# Substitutions in an antibody Fv against a gammaproteobacterial sigma factor

The starting design was an antibody Fv with no reliably predicted placement on its target, a sigma factor from Gammaproteobacteria (possibly a single domain of it). All structures and effects on binding described here were computational judgments, not measurements.

Target: MVLELLEDIARLLEGLKPEVRKVFLMVQCDWLTYKLITKQMGISLRSVERYVAEALYYCSVLRYGANE

Starting design: VH: QVQLVQSGGEVKKPGASVKVSCKASGYNRSKGSISWVRQAPGQGLEWMGWIALITGITNYEQKFQGRVTMTTDTSTGTAYMELRSLTSDDTAVYYCARGIKYDDGGQTGMYLAVWGQGTTVTVSS VL: DIQLTQSPDSLAVSLGERATINCKSSQSLFDDYTGYNDLAWYQQKPGQPPKLLIYWGSRLASGVPDRFSGSGSGTDFTLTISSLQAEDVAVYYCQQDYSVPATFGGGTKVDIK

The predicted pose of the binder on its target:
């Protein structure tokens, strides 16, 4: 049920930096490995992990920190 | 479960182009990536490249760089592979195959668990 | 690019006997991050697309009989069919997913002796 909203996730994630959002979409929607993402983006594995964690935290703030 | 259905076989002359379609149906049809693999008669499997379905990122084998274009139509769940400047060496069966994330929660490789039926392309003068 | 060399090119094995197929990689396929080897095995019967048998070097894909097993690590990998059945007559391919471009081995044809 909550997952049905994820098809519009790119619009909900507009508050993320473009590179963070792109990495998150590669992981969540394209199922790319972190290793492949490091090569595609020219960033370290630690950066991929950090970007994914940042996106997940942002999503948690949207869920719990929104109005009400 | 996902099924991949490819466009029909084609006969082409040298110098022409071919565009093969691969339509995904079923659950999660718009996610993941599509790889294209070809097989010349009596020969082994040759990886051509892949395309990520949502982000559109492509990676082509160097041999095909400049001759191949892979695209997607996410609204229909269809991937396309166009191969240009055909020669008789391009006579093969062309497969699309979908990587499925085999996983209980960790990052894993993308392995080609679902294959299309193949599209025979014959290039003859 | 990572080259995969399969041996033998062809193999004849009596029904019920063990078949062993080797795949050697030009560089290690061990992924330090995941702890797995990025190697898969496929079976292909005439007129059919390939079928995934093994991934991560040793893990059975869904629906694959347990007479199939994968072993090895780093650069040397083995596909074993513990008791060959008639339906196992096929060509077998290894494939690495360690780096782009993904590459296949040259194939090993397995026949009944």
């Amino acid at each position: 049920m909550v997952l049905e909203l994820l098809e519009d996730i790119a619009r909900l994630l507009e508050g993320l930096k473009p590179e963070v959002r792109k990495v998150f979409l590669m992981v969540q929607c394209d199922w790319l490995t972190y290793k492949l993402i490091t090569k595609q983006m020219g960033i370290s594995l630690r950066s991929v992990e950090r970007y994914v964690a940042e996106a997940l935290y942002y999503c948690s703030v949207l869920r719990y920190g929104a109005n009400e | 479960q996902v099924q991949l259905v490819q466009s029909g076989g084609e006969v082409k002359k040298p110098g022409a182009s071919v565009k093969v379609s691969c339509k995904a149906s079923g659950y999660n049809r718009s996610k993941g990536s599509i790889s294209w693999v070809r097989q010349a008669p009596g020969q082994g499997l040759e990886w051509m490249g892949w395309i990520a379905l949502i982000t559109g990122i492509t990676n082509y084998e160097q041999k095909f760089q400049g001759r191949v274009t892979m695209t997607t139509d996410t609204s229909t769940g269809t991937a396309y592979m166009e191969l240009r400047s055909l020669t008789s060496d391009d006579t093969a069966v062309y497969y699309c195959a979908r990587g499925i994330k085999y996983d209980d929660g960790g990052q894993t490789g993308m392995y080609l668990a679902v294959w299309g039926q193949g599209t025979t392309v014959t290039v003859s003068s | 690019d990572i080259q995969l060399t399969q041996s033998p090119d062809s193999l004849a094995v009596s029904l019920g006997e063990r078949a062993t197929i080797n795949c050697k990689s030009s560089q290690s396929l061990f992924d330090d991050y995941t702890g797995y080897n990025d190697l898969a095995w496929y079976q292909q019967k005439p007129g059919q697309p390939p079928k995934l048998l093994i991934y991560w070097g040793s893990r059975l894909a869904s629906g694959v009989p347990d007479r199939f097993s994968g072993s090895g690590s780093g650069t040397d990998f083995t596909l074993t069919i513990s008791s060959l059945q008639a339906e196992d007559v096929a060509v077998y391919y290894c494939q690495q997913d360690y780096s782009v471009p993904a590459t296949f081995g040259g194939g090993t044809k397995v026949d009944i002796k």

Residues are numbered sequentially along each chain, not by an antibody scheme. Each candidate was made from the working design, the best up to that point, and compared with it.

## Heavy-chain Asn59Leu and Arg98Met

Predicted affinity was lower with heavy-chain Asn59Leu in CDR-H2 and Arg98Met in CDR-H3. Both exchanged a polar or charged side chain for a hydrophobic one. The Fv had no settled position before or after, so contacts could not explain the loss. The starting design was kept.

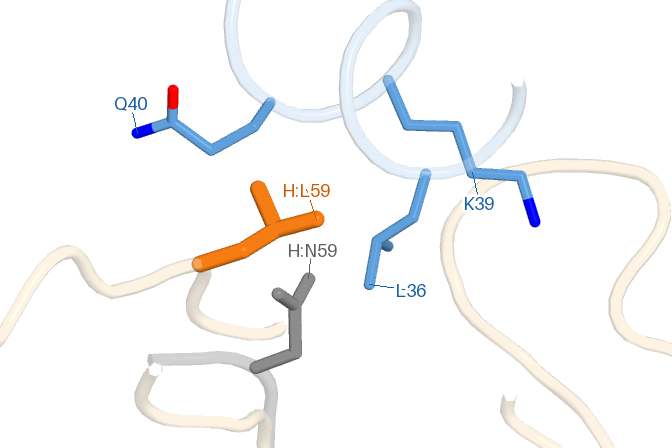
Heavy-chain Asn59Leu is shown with target Leu36, Lys39 and Gln40, the old side chain in gray, the new one in orange and the target residues in blue. Here and below, any dashes link polar atoms that lie close in one sampled model; the text follows the consensus of the predictions, so the two can differ.

## Heavy-chain Ile57Ala and Gly99Asn

Heavy-chain Ile57Ala and Gly99Asn together gave a large predicted gain, and the Fv now took up a defined position. In CDR-H3, Asn99 lay against target Trp31 and hydrogen-bonded to its backbone, using an amide side chain that glycine lacks. In CDR-H2, Ala57 only grazed target Met26 and Gln40.

The asparagine may have anchored its loop, and the smaller alanine may have relieved crowding, but their effects could not be separated. This candidate became the working design.

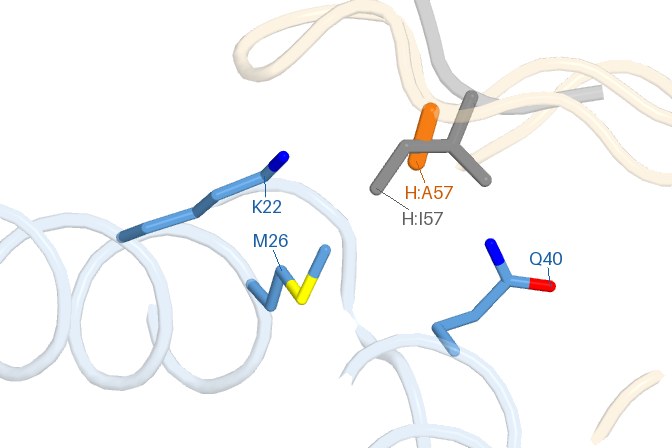
Heavy-chain Ile57Ala is shown with target Lys22, Met26 and Gln40.

## Heavy-chain Gln107Phe

Heavy-chain Gln107Phe in CDR-H3 was predicted to be tolerated, with no clear change. The glutamine had rested against target Tyr34 and hydrogen-bonded to its backbone, whereas the phenylalanine found no consistent partner. Those contacts therefore seemed dispensable. The substitution was not kept.

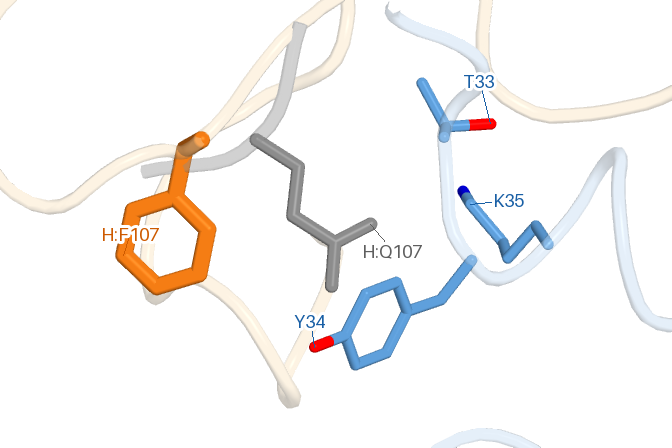
Heavy-chain Gln107Phe is shown with target Thr33, Tyr34 and Lys35.

## Heavy-chain Leu53Glu and Arg98Pro

The candidate with heavy-chain Leu53Glu and Arg98Pro was predicted to bind far more weakly and was dropped. Previously, the backbone of CDR-H2 Leu53 had hydrogen-bonded to target Asp30, and CDR-H3 Arg98 had leaned on target Trp31. Afterwards, the Fv could no longer be placed reliably. Glutamate may have repelled the like-charged aspartate, or proline may have distorted the base of CDR-H3.

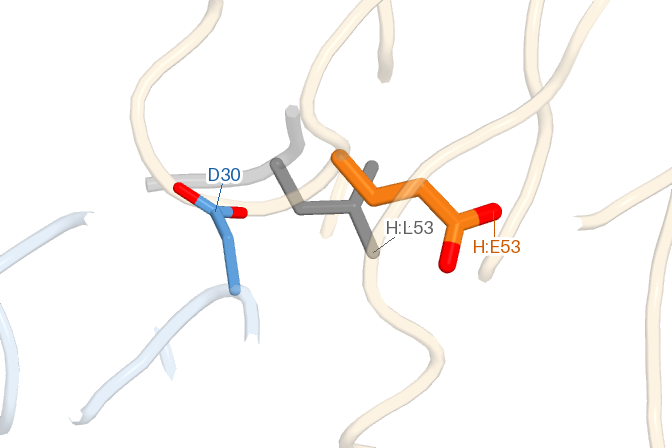
Heavy-chain Leu53Glu is shown with target Asp30.

## Heavy-chain Ile54Val and light-chain Tyr98Phe

With heavy-chain Ile54Val and light-chain Tyr98Phe, predicted affinity was higher, and both were carried forward. Like the isoleucine, CDR-H2 Val54 touched target Cys29 and hydrogen-bonded through its backbone to target Asp30. CDR-L3 Phe98 kept a backbone hydrogen bond to target Lys35, which did not need the tyrosine hydroxyl.

Elsewhere, heavy-chain Asn99 gained a hydrogen bond to the backbone of target Asp30. Slightly smaller side chains may have let the loops settle better, though neither substitution could be credited alone.

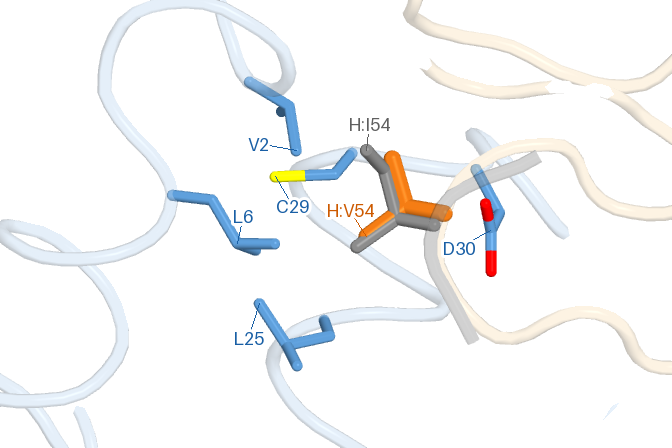
Heavy-chain Ile54Val is shown with target Leu6, Leu25, Cys29 and Asp30.

## Heavy-chain Lys101Arg and Thr108Asn

Heavy-chain Lys101Arg and Thr108Asn, both in CDR-H3, left predicted affinity about level and were not adopted. Arginine lay against target Trp31 as lysine had. The threonine had hydrogen-bonded to the backbone of that tryptophan, while the asparagine rested against it and bonded to the backbone of target Val27 and Leu32.

Heavy-chain Met110 also reached target Leu32. However, heavy-chain Ala57 and Thr58 lost target Gln40, and heavy-chain Asn99 lost its bond to target Asp30, so the changes may have cancelled out.

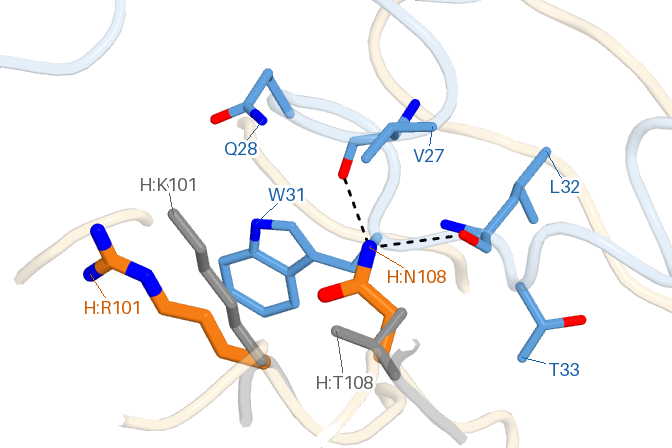
Heavy-chain Thr108Asn and Lys101Arg are shown with target Val27, Gln28, Trp31 and Leu32.

## Heavy-chain Lys31Gly

Heavy-chain Lys31Gly in CDR-H1 was predicted to be damaging. The lysine had fitted against target Cys29 and Trp31, which glycine scarcely reached. Lysine's long hydrocarbon stem can cover nonpolar surface, and losing that cover was the likely cost. The lysine stayed.

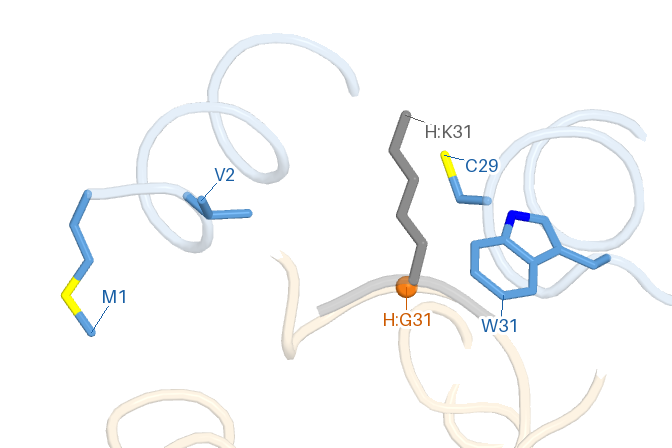
Heavy-chain Lys31Gly is shown with target Val2, Cys29 and Trp31.

## Heavy-chain Lys31Gly and Lys101Arg

Combining heavy-chain Lys31Gly with Lys101Arg produced a predicted loss, and neither was kept. Glycine again made only faint contact with target Cys29 and Trp31, while arginine preserved the CDR-H3 contact with that tryptophan. Heavy-chain Asn28 lost target Trp31, and light-chain Val100 gained target Lys39. Given its effect alone, the glycine was the probable cause.

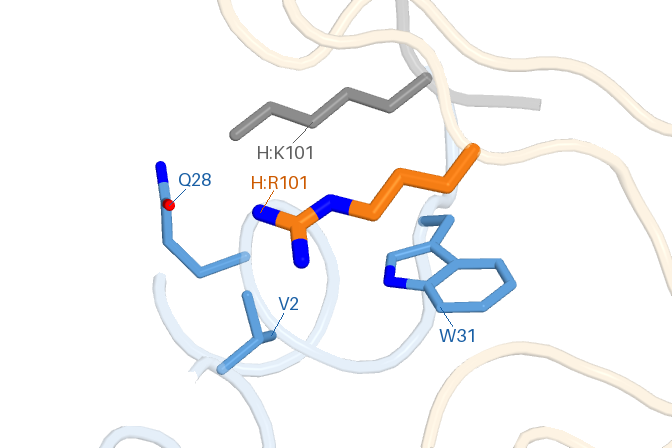
Heavy-chain Lys101Arg is shown with target Val2, Gln28 and Trp31.

## Heavy-chain Leu53Met and Thr108Asn

The candidate carrying heavy-chain Leu53Met and Thr108Asn was predicted to bind about as well as the working design, which stayed in place. Methionine kept the hydrogen bond to target Asp30, as expected for a bond made by the main chain. Asparagine again traded threonine's bond to the target Trp31 backbone for bonds to target Val27 and Leu32, and lay against the tryptophan. Lost contacts from heavy-chain Ala57 to target Gln40 and heavy-chain Gln107 to target Tyr34 may have offset any benefit.

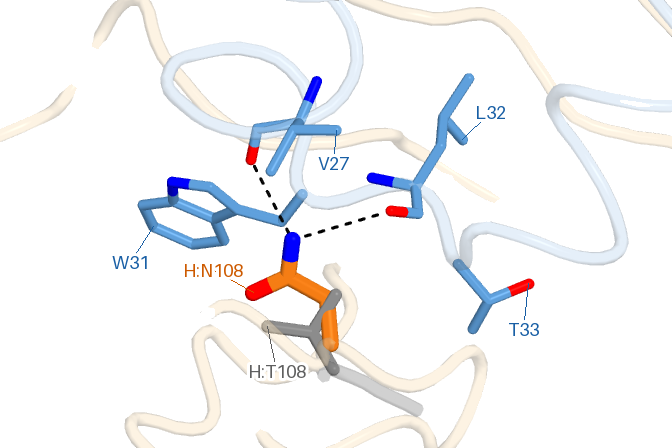
Heavy-chain Thr108Asn is shown with target Val27, Trp31 and Leu32.

## Light-chain Phe98Trp

Light-chain Phe98Trp was predicted to be neutral and was not retained. The backbone hydrogen bond to target Lys35 survived the larger ring, although heavy-chain Asn99 lost its bond to target Asp30. Tyrosine, phenylalanine and tryptophan had all made the same main-chain contact here, suggesting that extra ring surface had little to engage.

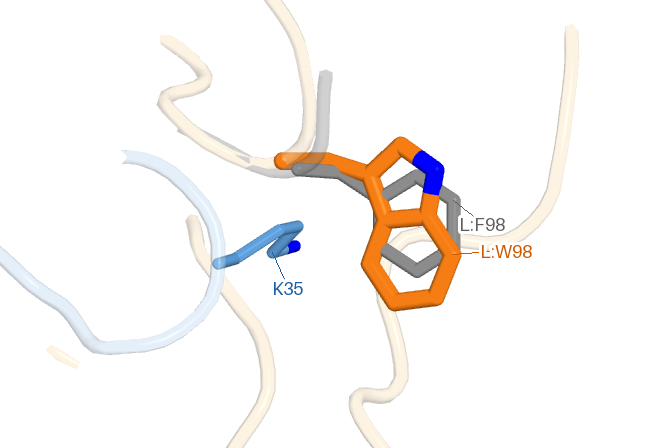
Light-chain Phe98Trp is shown with target Lys35.

## Heavy-chain Leu53Ile and Asn99Gly

A large predicted loss followed heavy-chain Leu53Ile and Asn99Gly, and both were discarded. Isoleucine kept the backbone bond to target Asp30. Glycine gave up the asparagine's hydrogen bonds to the backbone of target Asp30 and Trp31, along with its contact against the tryptophan. Heavy-chain Ser33 also lost a bond to target Asp30, and heavy-chain Ala57 and Thr58 released target Gln40, though heavy-chain Thr108 gained packing against target Trp31.

This pointed to heavy-chain Asn99 as an anchor, but a cost from the branched isoleucine could not be excluded.

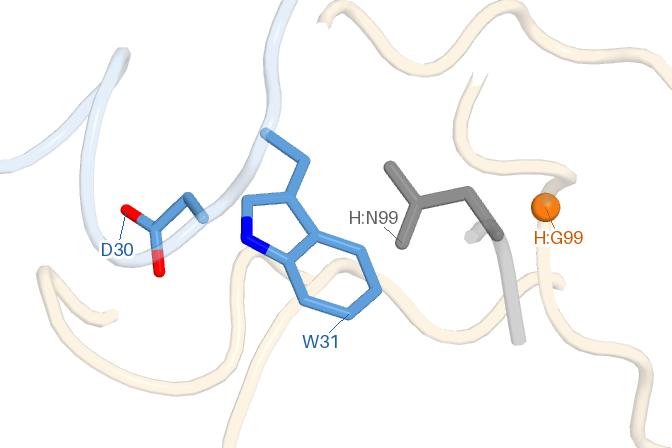
Heavy-chain Asn99Gly is shown with target Asp30 and Trp31.

## Heavy-chain Asn28Tyr and light-chain Tyr33His

With heavy-chain Asn28Tyr and light-chain Tyr33His, the Fv was predicted to bind worse, so the working design stood. The new CDR-H1 tyrosine kept contact with target Trp31 and added target Val2. In CDR-L1, Tyr33 had nestled among target Tyr34, Leu45 and Glu49 and hydrogen-bonded to the glutamate. Histidine only brushed target Tyr34 and Glu49.

Heavy-chain Asn99 lost its bond to target Asp30, while heavy-chain Thr108 and light-chain Val100 gained packing against target Trp31 and Lys39, respectively. Histidine's shorter reach was a plausible cause, though it was not tested alone.

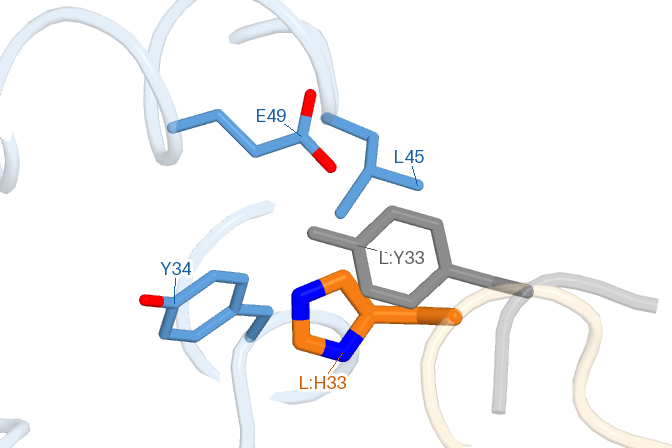
Light-chain Tyr33His is shown with target Tyr34, Leu45 and Glu49.

## Light-chain Ala102Phe

Light-chain Ala102Phe in CDR-L3 was predicted to be advantageous and entered the working design. Alanine had made no lasting contact, whereas the phenyl ring reached target Leu36, probably burying more of that hydrophobic side chain.

The interface also shifted elsewhere. Heavy-chain Ala52 met target Leu32, and heavy-chain Val54 and framework Thr74 met target Leu6. Heavy-chain Ala57 lost target Gln40, and heavy-chain Asn99 lost its bond to target Asp30, which thus appeared nonessential.

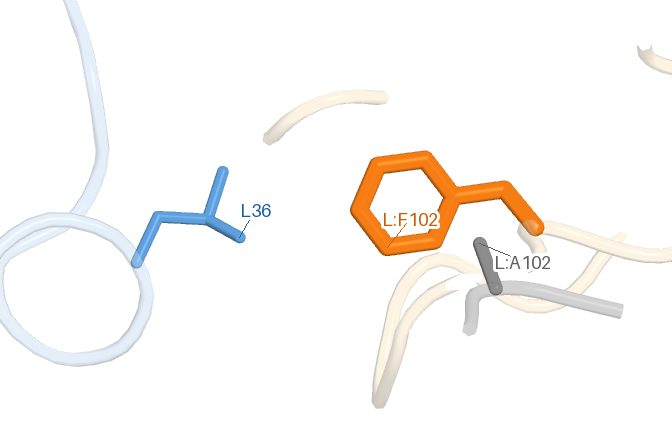
Light-chain Ala102Phe is shown with target Leu36.

## Heavy-chain Tyr27Thr

Predicted affinity was essentially unchanged by heavy-chain Tyr27Thr in CDR-H1. Neither residue engaged the target consistently, which probably explained why removing the ring mattered so little. The tyrosine was retained.

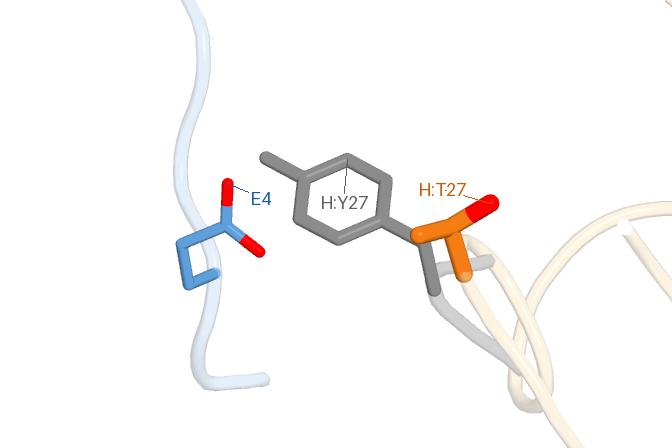
Heavy-chain Tyr27Thr is shown with target Glu4.

## Heavy-chain Thr55Leu and light-chain Tyr33Phe

Heavy-chain Thr55Leu and light-chain Tyr33Phe lowered predicted affinity and were set aside. In CDR-H2, leucine still touched target Leu25 and Met26 and kept the backbone bond to target Asp30, but lost threonine's side-chain hydrogen bond and packing with that aspartate. Phenylalanine kept the tyrosine's neighbours but could not hydrogen-bond to target Glu49. Heavy-chain Ala52 and Thr74 lost target Leu32 and Leu6, respectively.

Each substitution took a hydroxyl away from a target carboxylate, so either or both could have been responsible.

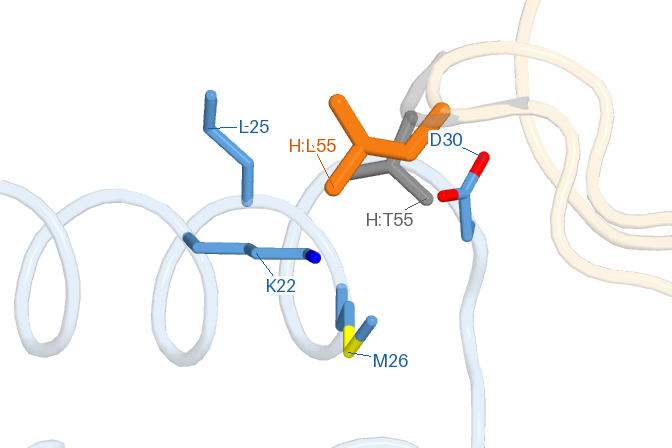
Heavy-chain Thr55Leu is shown with target Leu25, Met26 and Asp30.

## Heavy-chain Ala52Gly and Lys101Arg

Heavy-chain Ala52Gly and Lys101Arg brought neither a clear predicted gain nor a loss, and were not carried forward. The CDR-H2 alanine had touched target Asp30 and Leu32, but glycine only skimmed the aspartate. Arginine kept lysine's contacts with target Val27 and Trp31 and added packing and hydrogen bonds with target Gln28.

Heavy-chain Ala57 and Thr108 gained contacts, while heavy-chain Ser33, Trp50 and Gln107 lost some. The interface seemed to have rearranged without net benefit.

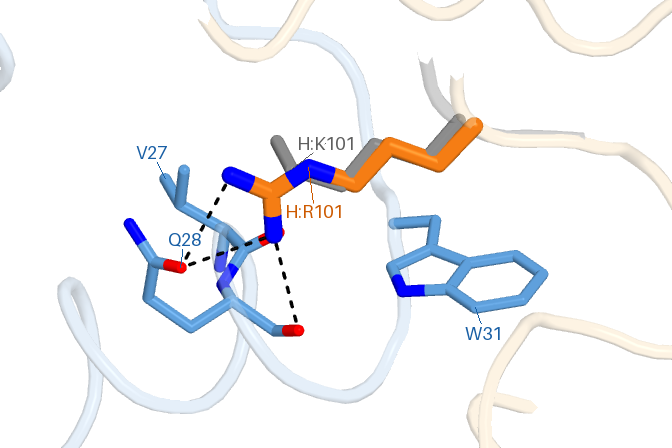
Heavy-chain Lys101Arg is shown with target Val27, Gln28 and Trp31.

## Heavy-chain Thr55Gln

The heavy-chain Thr55Gln candidate was predicted to bind more weakly and was not kept. Glutamine preserved the packing against target Leu25, Met26 and Asp30 and the backbone bond to the aspartate, but the side-chain hydrogen bond disappeared. Heavy-chain Thr74 again lost target Leu6. Polarity alone seemed insufficient, with threonine's short reach apparently placing its hydroxyl where the carboxylate could use it.

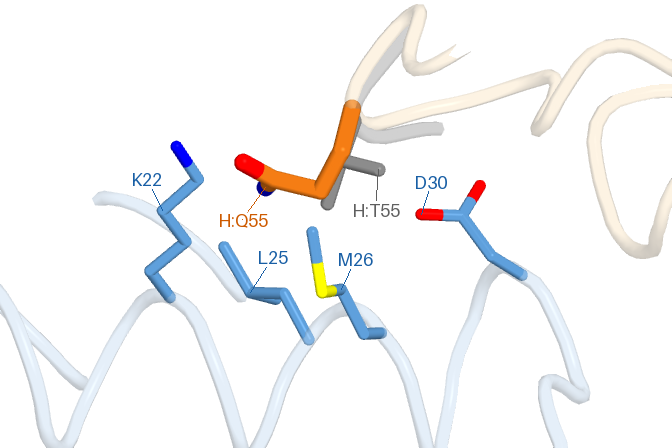
Heavy-chain Thr55Gln is shown with target Leu25, Met26 and Asp30.

## The final design

The best design carried heavy-chain Ile54Val, Ile57Ala and Gly99Asn with light-chain Tyr98Phe and Ala102Phe. It was predicted to bind far better than the starting design, through a confidently modelled interface.

Final design: VH: QVQLVQSGGEVKKPGASVKVSCKASGYNRSKGSISWVRQAPGQGLEWMGWIALVTGATNYEQKFQGRVTMTTDTSTGTAYMELRSLTSDDTAVYYCARNIKYDDGGQTGMYLAVWGQGTTVTVSS VL: DIQLTQSPDSLAVSLGERATINCKSSQSLFDDYTGYNDLAWYQQKPGQPPKLLIYWGSRLASGVPDRFSGSGSGTDFTLTISSLQAEDVAVYYCQQDFSVPFTFGGGTKVDIK

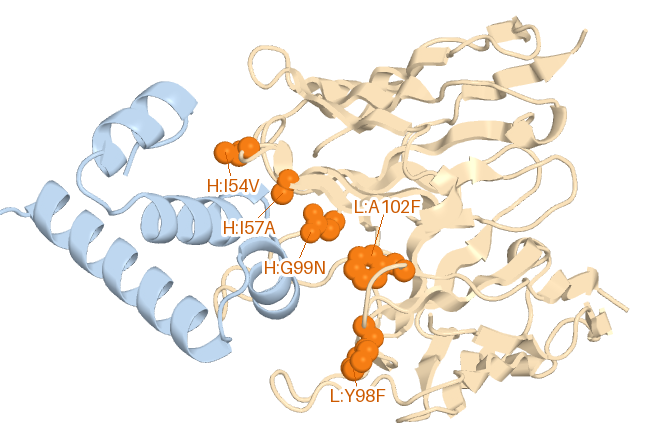
The whole final complex is shown with the target in pale blue, the binder in pale orange and the side chains that differ from the start as orange spheres.

## What the predictions favored

The predictions favored a heavy chain gathered around target Cys29, Asp30 and Trp31, where a helix ends in a loop. Asparagine at heavy-chain 99 bonded to the target backbone there, and the long side chain of heavy-chain Lys31 covered the cysteine and tryptophan. The backbone of heavy-chain 53 to 55 and the hydroxyl of heavy-chain Thr55 held the aspartate. Smaller nonpolar residues at heavy-chain 54 and 57 accompanied predicted gains, though only in paired substitutions.

On the light chain, the favored design had phenylalanine at 102 against target Leu36, and tyrosine at 33, offering a ring to target Tyr34 and Leu45 and a hydroxyl to target Glu49. Light-chain Asp31 and Asp38 formed salt bridges with target Lys35 but were never varied.

The predictions argued against glycine at heavy-chain 31 and glutamine at heavy-chain 55. Paired substitutions also cautioned against glycine at heavy-chain 99, removing the hydroxyls at heavy-chain 55 and light-chain 33, and combining glutamate at heavy-chain 53 with proline at heavy-chain 98. Extra hydrogen bonds from heavy-chain 101 or 108 came with losses elsewhere and gave no predicted gain.